Engineer: How do you grip an exposed strand edge where aromatic rings and valines lie among lysines and an arginine? That is the problem at this site on a VTC domain-containing protein from Bacillota.

The target is: MASTKTNYVFERVEKKYLLTKEKYQALLKAIEPYMAQDEYGMHTICNIYYDTPTYDLIRTSIEKPKYKEKLRLRSYGRPNKKDTVFIEIKKKYKGVVFKRRVSLTLEEAERYLNSGIKPKKENQIFKEIDYFMAFYKPIPKVYLAYDRIAYFGKADSNIRITFDHHIRSRQGDLSLGKGDYGDFLLDNNEYLMEIKVPLAMPLWLVHTLSELEIYPTSFSKYGNVYKQSLLEMRREQRCLQAY

The starting 74-residue minibinder is: MKREYTINVKGDRLDVTIEEIPSDDPGKKAYRVTVRNSKGKEVVLPAEAPKSLAPIVPEIILEYIALQYNPLFN

This is the structural model for those sequences.
């Protein structure tokens, strides 16, 4: 079998890209022959991040440690008290991810996380969450929501592309039931794209990204909320510094 | 694929089973990790990692279990 030398970019699993509206629209047209939208369409993902009063978990995570962990409360859309929400605990050690979640009603989850009132169900995941809660004594720190659209490859479903739009956050009204409003992290018409491939990008995608001058970036939604909070604190202390 | 290990952590003998399972993420491999301590308490952990890490995933999982002994068993 003759090996044709192909200019693959051998990437780790996930690459993130920040797109202008123009580039987003151009990219959607360019990928249409190769990608299909998933069955969920556009949907809003809502989160409450739990952290220490001094943001120790996100501060540590930004420094790219061998070990990091986080806890968040997530819903798909705005929940009422009886709607299902998820408590998610994610731990990462040397590239291996240990992610678990439990589902509860919003009311049960808030009583548990905010007041320590355990749900009646036995579950080993709750014991791990209990340890996390006792160790860090975390509180709600950031609400973060975004609108997501996901695509997968028509010929190779191993290729996945997601677009997150209207990424927004707030540090008040820290309940999923209080609505999905907040301050935008990006310009109103910017999109955060993520590309997941098993080993290498296909040539058509590499060409498309190159032609549209779309380059990878590093972006952490929660990390950027934290960094913007620090920047605003420094402006207030220095009598406003222009950006 | 299923692999079994024994490790000692804080004086406790742990029997660890690492089984590869189907993954929903095409760029990753998924694992079911079962850990049993000397008192017979069993904890089941899902794990996932990029396919490129597969040869060293068992070592990393065993290190993780040692690091996480208290939240898993205490």

Analyst: All structures and binding outcomes here are computed, not measured. The binder's fourth strand pairs with the target through a backbone hydrogen bond from its E48 to target V97. Its helix lies across target Y67, K91, Y93 and F98, reaching E128 and Y131.

Engineer: The first binder mutant has I to A at position 60, Y to F at 64 and N to K at 74. Gain, loss or neutral for binding?

Analyst: A predicted gain, making it the current lead. On the helix, F64 keeps the tyrosine's contacts with target K91, Y93 and F98 and adds Y67, so a ring without the hydroxyl may suit this aromatic patch. A60 only grazes target Y93, K94 and V96, where isoleucine packed, and position 74 has no stable contact either way. No single edit can take the credit.

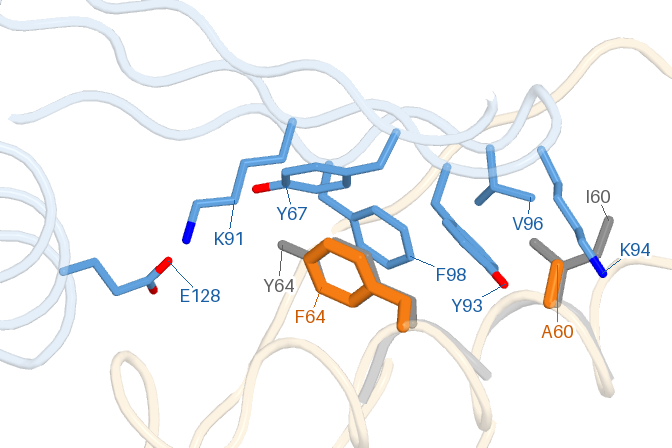
Y to F at 64 and I to A at 60 near target Y67, Y93 and F98, with old side chains gray, new ones orange and target residues blue. In every panel, a dashed line is a polar contact in that particular model; only those that persist from model to model count as bonds in the text.

Engineer: Do P to M at position 26, V to H at 43, Q to L at 68 and P to I at 71 compromise recognition?

Analyst: Yes, severely, in the prediction. No reliable pose emerges, so only the old contacts offer clues. Leucine cannot make Q68's hydrogen bonds to target Y67 and K91, and losing P26 may loosen the loop against target K196, V197 and P198.

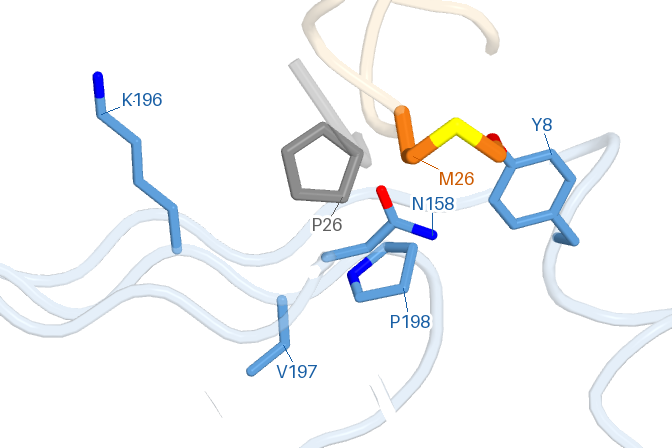
P to M at 26, beside target N158, K196, V197 and P198.

Engineer: Is a mutant with P to N at position 26, L to V at 45 and F to K at 64 worse than the current lead?

Analyst: Yes, it is predicted to be far worse, and its placement is uncertain. Lysine would replace a ring with a positive charge beside target K91, a plausible penalty. The other edits could disturb contacts with target P198 and R100.

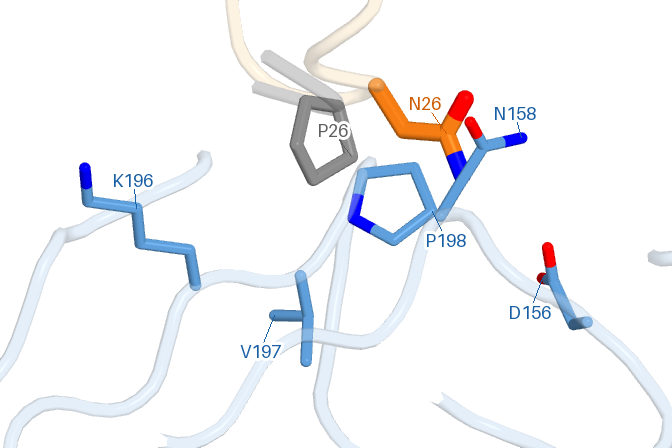
P to N at 26, overlaid on the earlier pose, near target N158 and P198.

Engineer: Would a mutant with G to P at position 27, L to K at 53, E to R at 63 and Q to L at 68 bind the target better or worse than the current lead?

Analyst: Much worse, as modelled, with no dependable geometry. Arginine would turn E63's salt bridge with target K94 into a meeting of like charges, while leucine again removes the hydrogen-bonding amide at binder position 68.

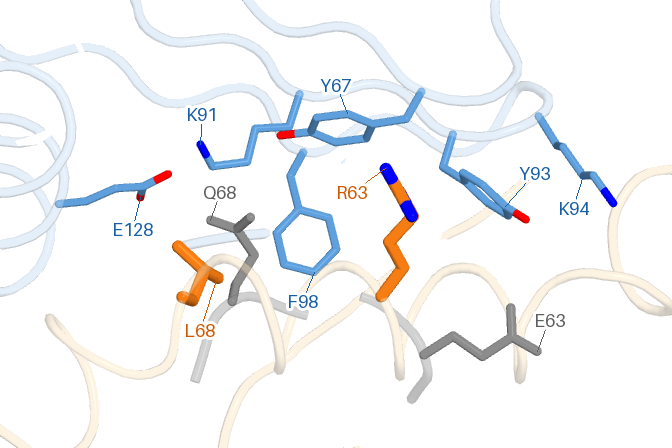
Q to L at 68 and E to R at 63, near target Y67, K91 and K94.

Engineer: Take L to D at position 45, A to S at 47, E to R at 48 and P to E at 50. A stronger or weaker candidate?

Analyst: Far weaker, the prediction suggests, and the docking is unresolved. All lie on the pairing strand. Serine would bring polarity against target F98, and arginine could repel target K99, which forms a salt bridge with the current lead's E48.

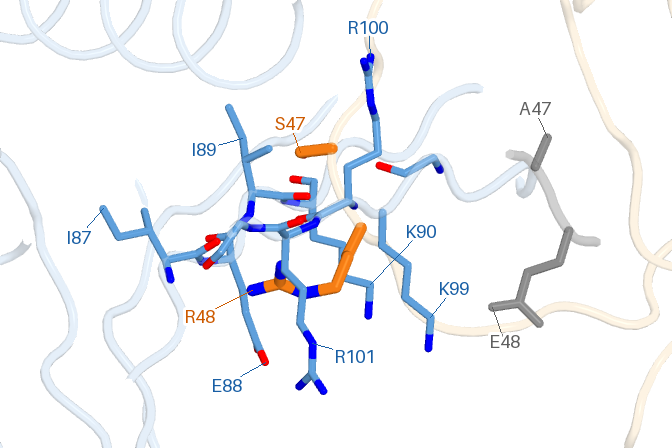
E to R at 48 and A to S at 47, overlaid on the earlier pose, near target F98 and K99.

Engineer: True or false: E to Y at position 48, E to K at 63 and F to E at 64 would favor binding.

Analyst: False; they are expected to disfavor it heavily. Without a trustworthy structure, I can only infer the cost of losing salt bridges to target K99 and K94 and putting a carboxylate among the target's rings.

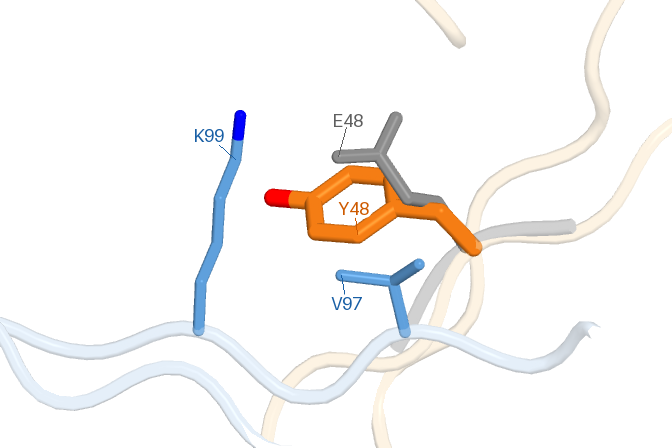
E to Y at 48, overlaid on the earlier pose, beside target V97 and K99.

Engineer: How would you label L to F at position 53, Q to M at 68 and P to Y at 71: gain, loss or neutral?

Analyst: A large predicted loss, with no clear binding mode. Methionine lacks the amide that bonds to target Y67 and K91. The new rings might also crowd target G95 and Y131, where leucine and proline rest in the current lead.

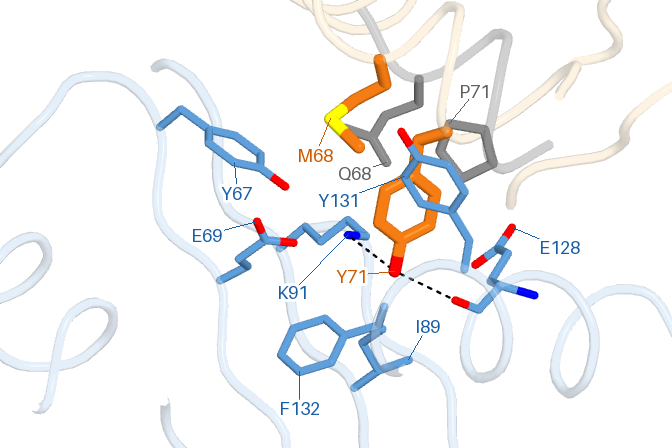
P to Y at 71 and Q to M at 68, near target Y67, K91 and Y131.

Engineer: Does recognition suffer with P to L at position 46, A to M at 49, P to I at 50 and F to T at 64?

Analyst: Yes, predicted recognition falls sharply, and the binder cannot be placed reliably. Threonine is probably too small to span the aromatic patch, while the strand edits add bulk against target R100, V96 and G95.

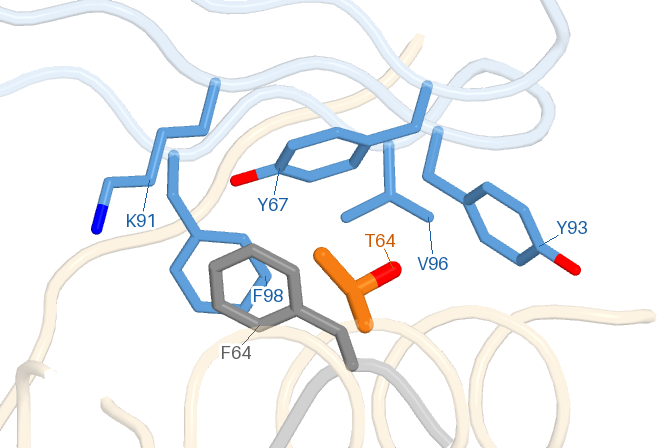
F to T at 64, among target Y67, K91, Y93 and F98.

Engineer: Is binding worse with K to F at position 41, E to S at 63 and P to S at 71?

Analyst: No, the predictions are comparable, and the current lead stays. S63 still touches target Y93 but gives up the hydrogen bond to it and the salt bridge to K94. Binder L72 also loses target E128. However, S71 keeps target Y131 and hydrogen-bonds to K91, and F41 removes a like charge near target K127. These effects may cancel.

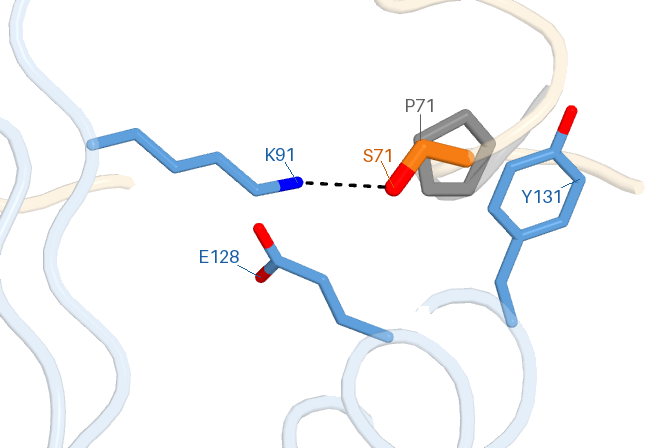
P to S at 71, near target K91, E128 and Y131.

Engineer: Would a mutant with D to E at position 25, P to A at 71 and L to F at 72 bind better or worse?

Analyst: Better, by prediction, and it becomes the current lead. A71 and F72 preserve packing against target Y131 and E128, and the backbone hydrogen bond from 72 moves from target Q124 to K127. Binder L45 gains target F98, though E25 loses the aspartate's salt bridge to target K196. The contacts don't clearly explain the gain; alanine may suit the helix better than proline.

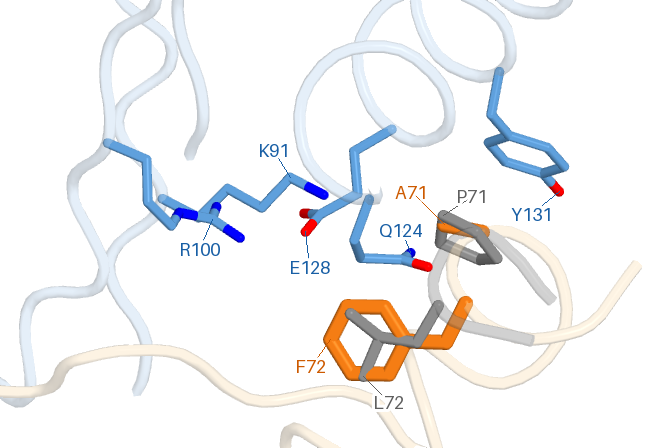
P to A at 71 and L to F at 72, near target Q124, E128 and Y131.

Engineer: Stronger or weaker with P to D at position 26, L to I at 45, F to Y at 64 and L to W at 67?

Analyst: Much weaker, it seems from the model. Binder Y64 loses target Y67, and binder W67 leans on that ring instead of target Y93. D26 hydrogen-bonds to target N158 but lets go of K196 and V197, while I45 only brushes target F98 and R100. Packing appears to erode in several places.

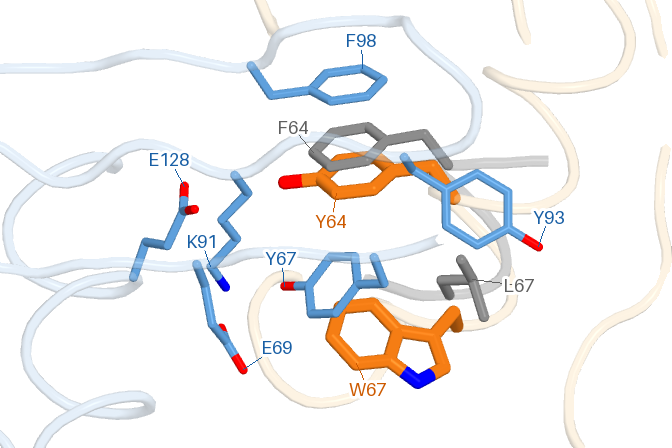
F to Y at 64 and L to W at 67, near target Y67, Y93 and F98.

Engineer: True or false: E to M at position 63, F to Y at 64 and F to Q at 72 would help binding.

Analyst: False; predicted binding declines. M63 touches target Y93 without glutamate's hydrogen bond or salt bridge, and binder L45 loses target F98. Y64 adds a hydrogen bond to target R100, and Q72 bonds to target Q124 and E128, but such bonds may not repay the cost of shedding water.

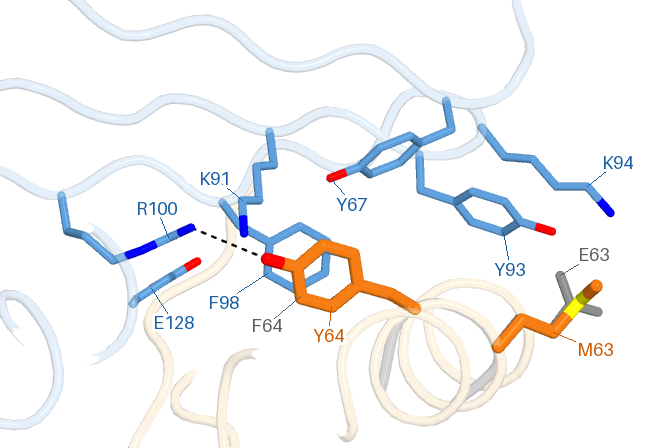
F to Y at 64 and E to M at 63, near target Y93, K94 and R100.

Engineer: Gain, loss or neutral for E to P at position 48, E to M at 63, F to L at 64 and F to Y at 72?

Analyst: A steep computed loss, leaving the arrangement in doubt. Proline has no backbone amide hydrogen and could disrupt pairing with target V97. Leucine also offers the aromatic patch less surface than phenylalanine.

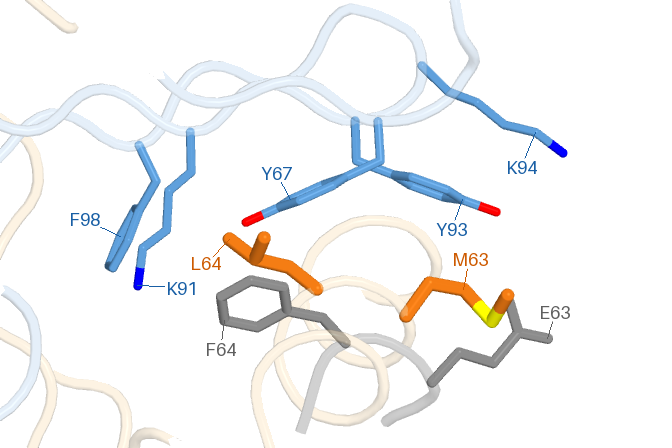
F to L at 64 and E to M at 63, near target Y93, K94 and F98.

Engineer: Do N to K at position 8, R to K at 13, V to F at 43 and L to I at 45 compromise recognition?

Analyst: No, predicted recognition improves, and this becomes the current lead. F43 meets target Q124 with a larger side chain, and I45 reaches target R100 as well as F98. Binder Q68 regains packing against target Y67. Positions 8 and 13 have no lasting target contact, so the fourth-strand edits are likelier contributors, although I45 also appears in an earlier losing mutant.

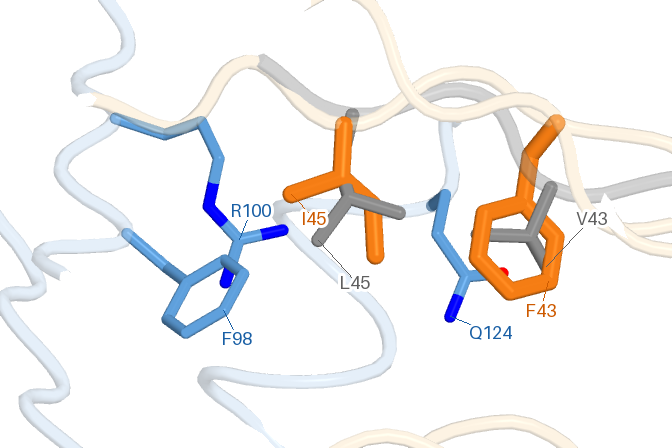
L to I at 45 and V to F at 43, near target F98, R100 and Q124.

Engineer: Is binding worse with G to M at position 27, A to F at 47, E to L at 48 and A to E at 49?

Analyst: Yes, far worse in the prediction, which settles on no convincing complex. The alanines sit against target F98 and V96, so a bulky ring may not fit, and a carboxylate would face a nonpolar surface.

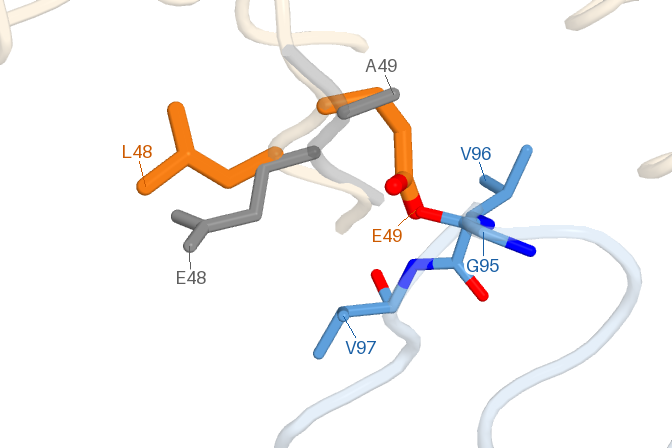
E to L at 48 and A to E at 49, overlaid on the earlier pose, beside target V96 and V97.

Engineer: Better or worse with F to V at position 43, A to V at 49 and N to D at 70?

Analyst: Worse than the current lead, as computed. These positions still touch target Q124, V96 and Y131, respectively. Elsewhere, binder P26 loses target V197 and binder F72 loses its backbone bond to target Q124, suggesting a shift in fit.

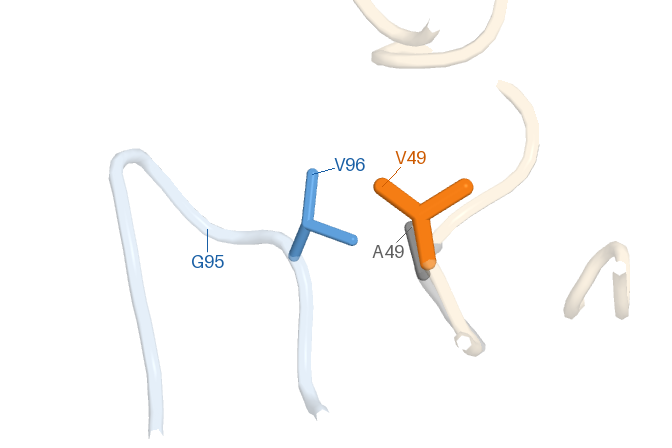
A to V at 49, beside target G95 and V96.

Engineer: And F to V at position 43, A to V at 49 and P to K at 55: stronger or weaker?

Analyst: Weaker, the model suggests. The valines retain target Q124 and V96, position 55 has no persistent contact, and binder L53 loses target G95. Two declines with the same pair of valines implicate shrinking 43, enlarging 49, or both.

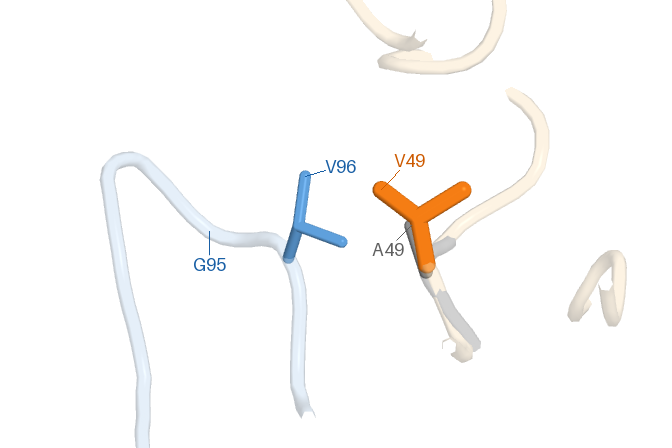
A to V at 49, with target G95 and V96 alongside.

Engineer: Which design comes out best overall?

Analyst: The current lead, predicted to bind far better than the start, with a confidently modelled interface. It carries K8, K13, E25, F43, I45, A60, F64, A71, F72 and K74.

Its sequence is: MKREYTIKVKGDKLDVTIEEIPSDEPGKKAYRVTVRNSKGKEFVIPAEAPKSLAPIVPEAILEFIALQYNAFFK

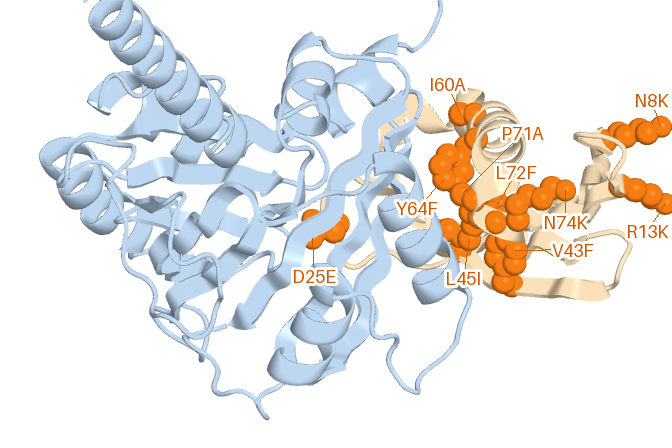
The final complex, with the target pale blue, the binder pale orange and side chains that differ from the start as orange spheres.

Engineer: What does this target want from a binder?

Analyst: Because the edits come in groups, each preference is an inference. On the binder's strand, the predictions favor a backbone at 48 free to pair with target V97, small alanines at 47 and 49 against target F98 and V96, and larger hydrophobic residues at 43 and 45. In the loop, they favor keeping P26 against target K196 to P198.

On the helix, they favor phenylalanine at 64 in the aromatic patch, glutamine at 68 bonding to target Y67 and K91, and A71 with F72 against target Y131 and E128. Binder E63 complements target Y93 and K94, though serine is tolerated in one combination.

They disfavor combinations that put charge or a smaller side chain at 64, remove the amide at 68, place positive charge at 48 or 63 near the target's lysines, introduce proline at 48, or add bulk at 47 and 49.